# A minibinder against a Deinococcus ParB protein

The target comes from a Deinococcus partition protein of the ParB/RepB/Spo0J family, whose members help segregate DNA.

Target sequence: MTRRGHFDLSGISPDRVADWVDAYLRGPGGNVPFADGLKLAPRHWEGPNLVAVGDLQRCCGPEPEMEYVMPPTSWTDRVSRLVSHLQSGGLVPPLIVNRQEGVLSVRDGNHRLAALQGLGVAEVWVLEWGGTFRHGDTDWNRSQTPIDP

Starting binder, 75 residues: MPKFELSELKEFMEEKVHFSSPEIKSVIKEAVSELEEGPDNVDATVKHLEKTYGVSEKDAKVIVAYIRFMMAIMR

A model of the two together, with the target as the first chain:
Amino acid sequence: MTRRGHFDLSGISPDRVADWVDAYLRGPGGNVPFADGLKLAPRHWEGPNLVAVGDLQRCCGPEPEMEYVMPPTSWTDRVSRLVSHLQSGGLVPPLIVNRQEGVLSVRDGNHRLAALQGLGVAEVWVLEWGGTFRHGDTDWNRSQTPIDP
Amino acid sequence: MPKFELSELKEFMEEKVHFSSPEIKSVIKEAVSELEEGPDNVDATVKHLEKTYGVSEKDAKVIVAYIRFMMAIMR
Repeated sequence: MTRRGHFDLSGISPDRVADWVDAYLRGPGGNVPFADGLKLAPRHWEGPNLVAVGDLQRCCGPEPEMEYVMPPTSWTDRVSRLVSHLQSGGLVPPLIVNRQEGVLSVRDGNHRLAALQGLGVAEVWVLEWGGTFRHGDTDWNRSQTPIDP
Repeated sequence: MPKFELSELKEFMEEKVHFSSPEIKSVIKEAVSELEEGPDNVDATVKHLEKTYGVSEKDAKVIVAYIRFMMAIMR
């Protein structure tokens, strides 16, 4: 655990998931455009939950049926680096997942999920929101104003 | 161009931006193409949407943010 770095789940209480996700995505190695996009609509967050890797669905990859199709070479290079990271005792942050119609679609962490699958890892931590990708299932403010903080 | 971009972006633009036009597919394609050319093209794309399609600055920024959100999933 010590050499692999510490992923401090104690900072992720259910009522703070949205704030944690935003801070994580804006931090080093993060995904600022994804953080900005999450603020375009109100969202109801849950987690952290430990979820079977087999219950998660990628939305991104080299397969032609993916919602977001990537070039195979770029995909393979990224996944291979993550496999090496994990084999060296490295840790990965929780996956960020959208629950929609009973499906757990991975929206941040598609390469990480592929790496975990390739290594036969059984479970992974997730932070999830329900409702549509564009905005929540509530009729709250449609003005694009962030709900939180 | 990913399949999701045309239908989901079109729905977003019609519902949230109230932009419904025969040109909507062209607007989406141009914005995606310009944003794919570089991460620093945000301001230029916003101005392009304003000048060419008459979208307000506020709405243009929302459109660009949403396109970047969709593109960010492939990271």

The site on the target combines a largely nonpolar helical surface (Pro33, Phe34, Gly37, Leu38, Leu40) with loops bearing Asn31, Cys60, Tyr68 and Met70. The starting binder meets it mainly through helix 4, with further contacts from helix 1.

All structures and outcomes here are a model's predictions, not laboratory measurements. Each design is built on and compared with the incumbent, the best so far, and its mutations carry forward only if it wins.

## Helix 4, the C-terminus and neighbouring helix 1

R68Q+R75D is predicted to diminish binding sharply. In the incumbent, binder Arg68 rests on target Pro33, while binder Arg75 hydrogen-bonds to the backbone of target Gly30. Aspartate cannot donate that bond, but the design has no reliable placement, so neither mutation can be singled out.

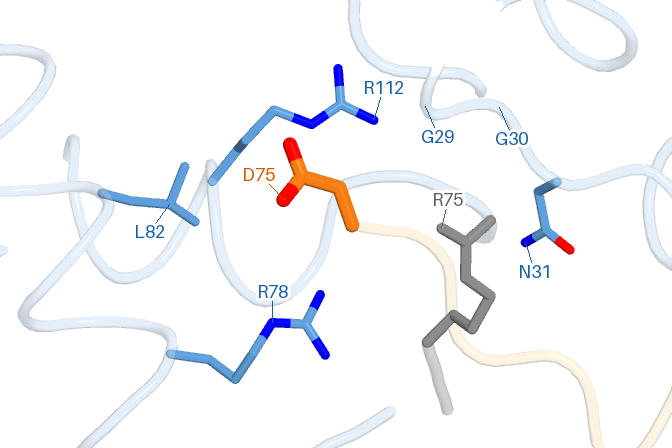
R75D is overlaid on the incumbent's pose near target Gly30, Asn31 and Arg78, with the old side chain gray, the new one orange and target residues blue. In every panel, a dashed line is a polar contact in that particular model; the text follows the consensus of the predictions, so the two can differ.

E11Y+F69K also brings a large predicted loss. Binder Glu11 normally forms a salt bridge with target Arg134, and binder Phe69 sits among target Phe34, Gly37, Leu38 and Phe133. No convincing complex forms, plausibly because burying a charged lysine there is costly, though losing the salt bridge may contribute.

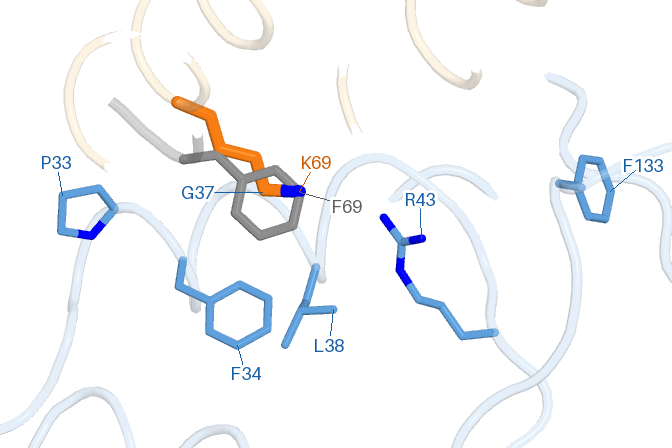
F69K is shown among target Phe34, Gly37, Leu38 and Phe133.

With F4Y+F12N+R75S, predicted binding falls steeply. The mutations add a hydroxyl to binder Phe4, which lies against target Tyr68, remove a ring that grazes target Arg134, and shorten the side chain that reaches target Gly30. The new pose is too uncertain to reveal the cause.

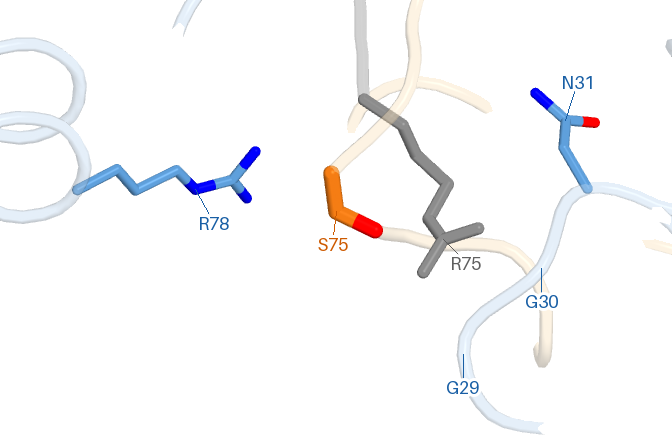
R75S appears beside target Gly30, Asn31 and Arg78.

F69W+R75Q is predicted to boost binding and becomes the incumbent. Binder Trp69 keeps the phenylalanine's partners and extends to target Arg43 and Trp129. Binder Gln75 retains only a backbone hydrogen bond to target His111, so arginine is dispensable here. The larger indole probably fills the pocket better, although the two mutations are not tested apart.

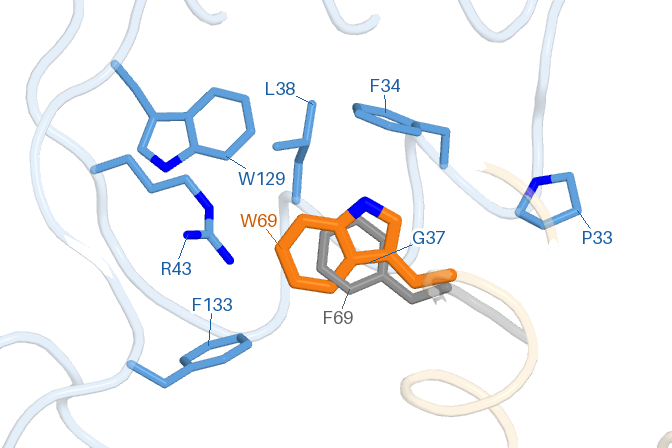
F69W is shown with target Phe34, Leu38, Arg43 and Trp129.

F4Y+M74F is expected to diminish binding greatly. Binder Met74 lies against target Cys60, Tyr68 and Met70, whereas phenylalanine meets target Phe34, Tyr68 and Arg107. The binder shifts, its Tyr4 finds no lasting partner, and its Ala72 loses a backbone bond to target Asn31, despite new polar contacts elsewhere. A rigid ring may suit these loops less than flexible methionine.

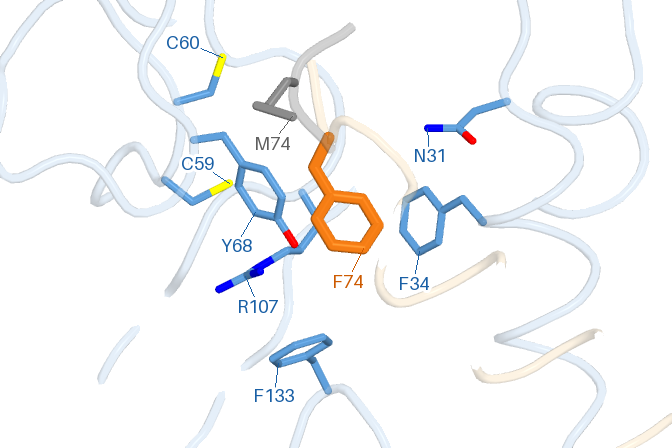
M74F appears with target Phe34, Cys60, Tyr68 and Arg107.

For K16N+W69M, the prediction is weaker binding. Binder Met69 keeps the nonpolar contacts around target Phe34 but falls short of target Arg43 and Trp129, consistent with a pocket that prefers a broad ring. Binder Asn16 also loses lysine's faint contact with target His135 and may share the blame.

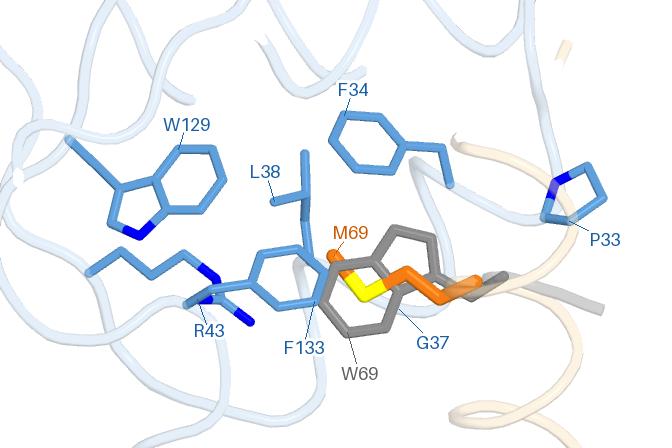
W69M is drawn among target Phe34, Leu38, Arg43 and Trp129.

E15D+K16N likewise diminishes predicted binding. Binder position 15 has no persistent target contact before or after, and position 16 gives up only its brush with target His135. The contacts explain little here.

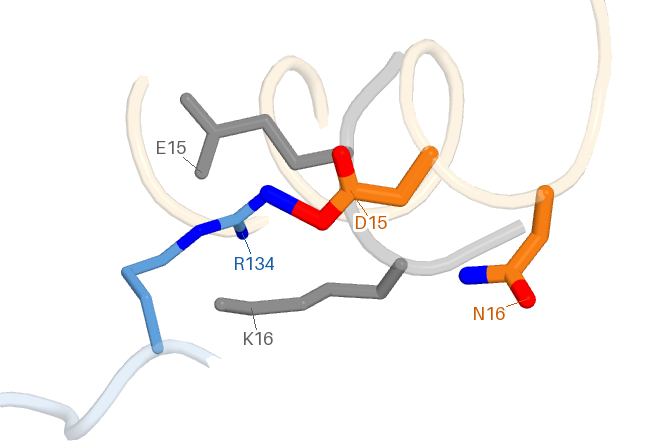
E15D+K16N is shown near target Arg134, with the old binder overlaid on the new pose.

Binding is predicted to drop with W69Y+I73F. Binder Tyr69 holds only target Phe34 and Gly37. Binder Phe73 adds target Cys59 and Arg107 to isoleucine's partners, but the pose moves and binder Met74 leaves target Cys60 and Met70. Gains at one position apparently fail to repay losses at its neighbours.

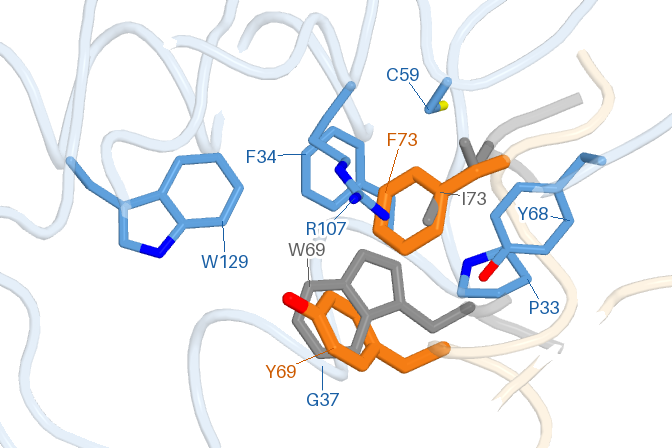
W69Y+I73F appears with target Phe34, Gly37, Cys59, Tyr68 and Arg107.

## The target's Pro33 helix and the binder's N-terminal region

K3I+F12R+R68H is predicted to weaken binding severely. In the incumbent, binder Lys3 hydrogen-bonds to the backbone of target Pro64, which isoleucine's side chain cannot do, and binder Arg68 covers target Pro33. Binder Phe12 has no stable target contact, so a charge there might instead disturb the fold. Without a dependable pose, these remain possibilities.

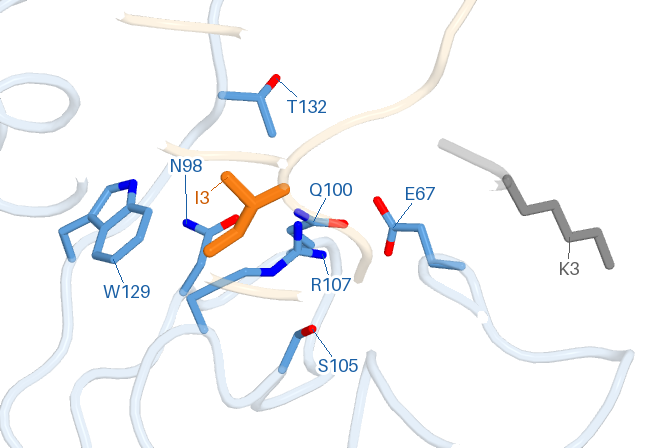
K3I is overlaid on the incumbent's pose near target Glu67, Asn98 and Arg107.

A large predicted loss follows E15Q+A72E. Binder Ala72 tucks against target Pro33 and Phe34 while its backbone bonds to target Asn31. The design cannot be placed with confidence. Since binder position 15 lacks a regular partner, crowding by the long, charged glutamate is the likelier cause.

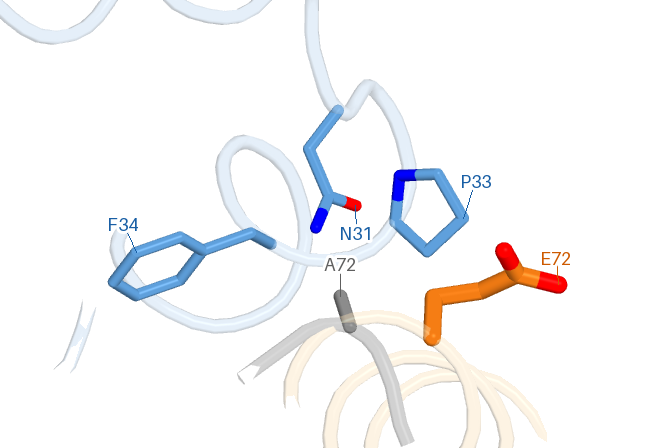
A72E is shown against target Asn31, Pro33 and Phe34.

F12W+K16L strongly diminishes modelled binding. Binder Trp12 gains packing and a hydrogen bond with target Tyr68, while binder Leu16, like lysine, only skims target His135. The pose shifts, and binder Tyr66 bonds to the backbone of target His135 and Gly136. These added contacts do not explain the loss.

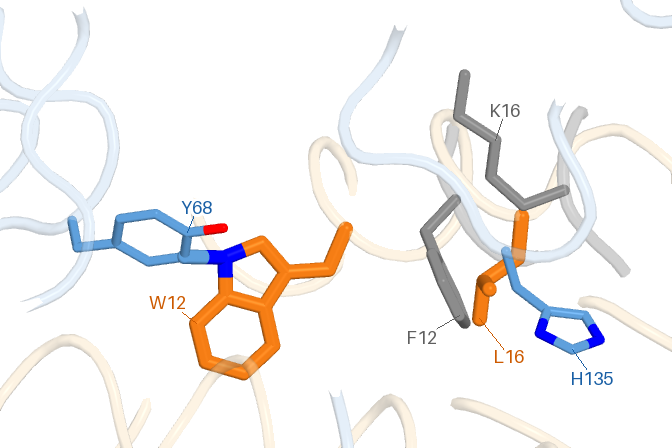
F12W+K16L appears near target Tyr68 and His135, with the old binder overlaid on the new pose.

K16F+R68K is expected to bind far more weakly. Lysine preserves the charge of binder Arg68 but lacks its flat guanidinium group, which may matter beside target Pro33. An aromatic ring near target His135 could equally be responsible, and no trustworthy pose emerges to settle it.

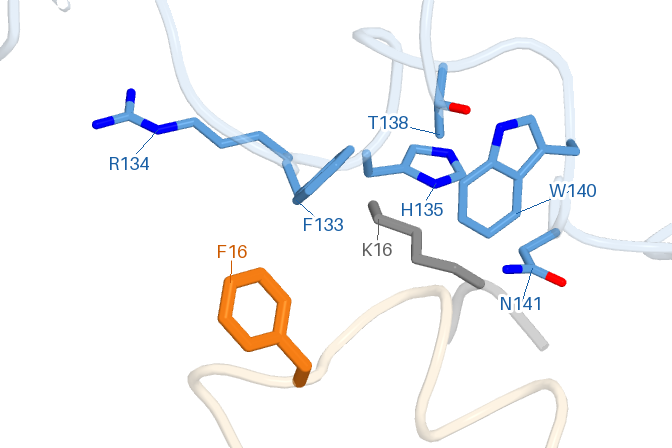
K16F is overlaid on the incumbent's pose near target Arg134, His135 and Trp140.

With A65Y+A72E, computed binding drops sharply and the placement becomes uncertain. Both mutations enlarge small residues on helix 4: binder Ala65 grazes target Leu40, and binder Ala72 fits against target Pro33 and Phe34. Either could prop the helix away from the surface.

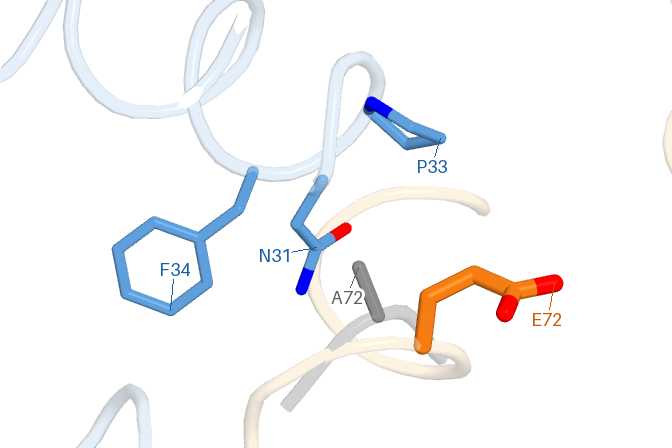
A72E is overlaid on the incumbent's pose beside target Asn31, Pro33 and Phe34.

V62N+A72Q is also predicted to diminish binding greatly, leaving no credible pose. Binder Val62 only brushes target Leu40, so suspicion again falls on position 72. Glutamine is neutral, which suggests that bulk matters there even without charge.

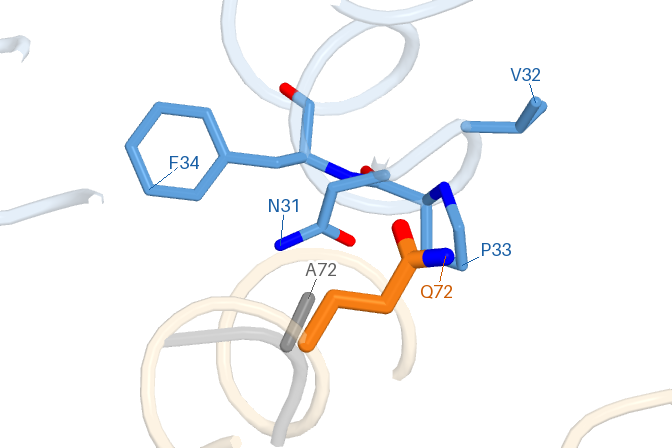
A72Q is drawn with target Asn31, Val32, Pro33 and Phe34.

V62T+A65T+A72S boosts predicted binding, and all three mutations join the incumbent. Binder Ser72 keeps alanine's contacts and adds a hydrogen bond to the backbone of target Phe34. Binder Thr65 now settles against target Asp36 and Leu40, while binder Thr62 remains marginal. Small hydroxyl-bearing side chains seem to add contact without crowding, though the credit cannot be divided.

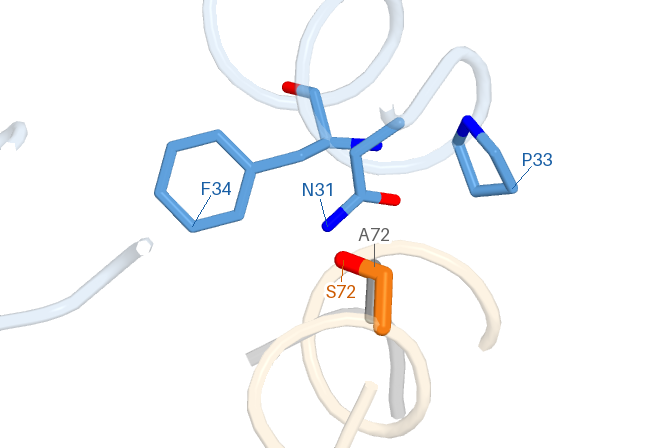
A72S is shown against target Asn31, Pro33 and Phe34.

## Around the target's Tyr68 loop

E11D+I73V+M74L is predicted to diminish binding. Binder Val73 still meets target Phe34 and Tyr68, but binder Leu74 loses target Cys60, and binder Asp11 drops a light contact with target Phe133. Methionine's longer, unbranched reach may be what is missing.

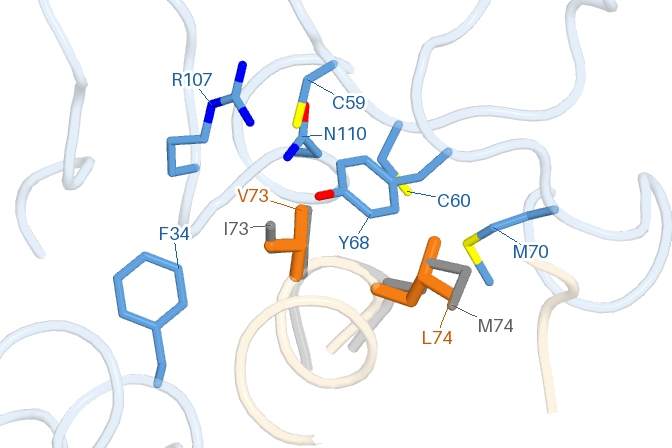
I73V+M74L appears among target Phe34, Cys60, Tyr68 and Met70.

Predicted binding falls heavily with T65N+Y66L+I73W. Binder Trp73 adds target Arg107 and a backbone bond to target Asn110, and in the shifted pose binder Arg68 pairs with target Asp36. However, binder positions 65 and 66 now scarcely reach target Leu40. Loosened packing there may outweigh the gains.

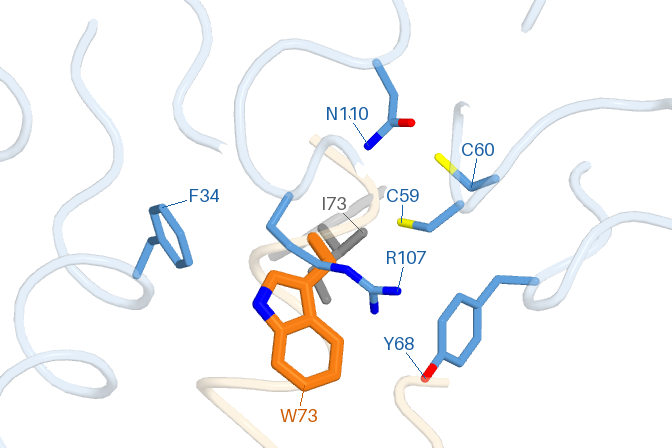
I73W is drawn with target Phe34, Tyr68, Arg107 and Asn110.

K3F+V42F is predicted to boost binding greatly and becomes the incumbent. Binder Phe3 trades lysine's contacts with target Pro64 and Val69 for packing against target Glu67 and Tyr68. As the pose shifts, binder Phe4 moves from target Tyr68 to Asn98 and Trp129, and binder Glu5 forms a salt bridge with target Arg107. Binder Glu8 escapes the like charge of target Glu67, though binder Ser72 loses its packing against target Phe34. Position 42, in binder helix 3, has no lasting target contact either way, so the new ring at position 3 is the likelier driver, but an indirect effect remains possible.

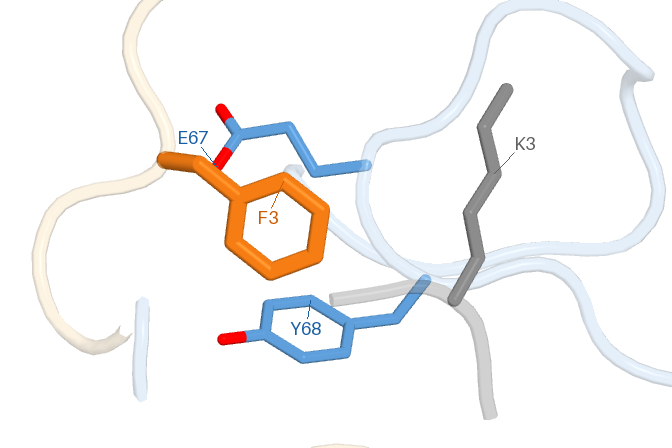
K3F appears beside target Glu67 and Tyr68, with the old binder overlaid on the new pose.

## The whole interface

The best design overall carries K3F+V42F+V62T+A65T+F69W+A72S+R75Q. Its interface is modelled with confidence, and it is predicted to bind far better than the starting binder.

Final sequence: MPFFELSELKEFMEEKVHFSSPEIKSVIKEAVSELEEGPDNFDATVKHLEKTYGVSEKDAKTIVTYIRWMMSIMQ

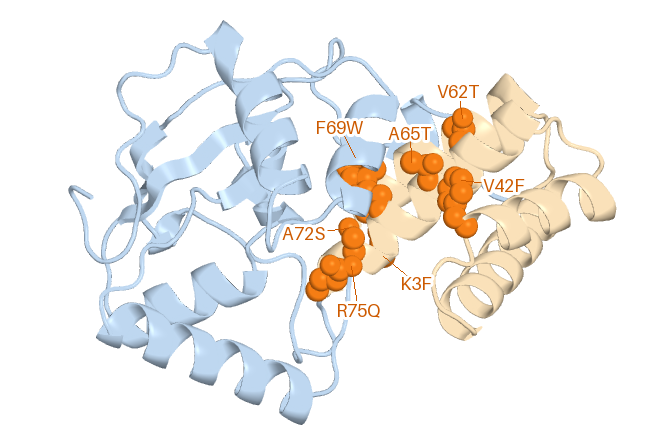
The final complex shows the target in pale blue and the binder in pale orange, with side chains that differ from the start as orange spheres.

The predictions favor a binder whose helix 4 matches side-chain size to the surface. Position 69 suits tryptophan, spanning target Phe34, Leu38, Arg43 and Trp129. Binder Ile73 and Met74 supply medium-sized nonpolar packing around target Tyr68, with methionine reaching target Cys60. Small residues suit binder positions 65 and 72, here threonine and serine, while binder Tyr66 and Arg68 cover target Leu40 and Pro33. Binder position 75 holds target His111 through its backbone and need not be charged.

Near the binder's N-terminus, the favored arrangement has phenylalanines at 3 and 4, with glutamates at 5 and 8 facing target Arg107 and Arg43.

The predictions argue against lysine or smaller substitutes for tryptophan at 69, long side chains at 72, and aromatic rings at 73 or 74. Because every design combines mutations, these preferences are inferences, best supported where a pattern recurs, as at 69 and 72.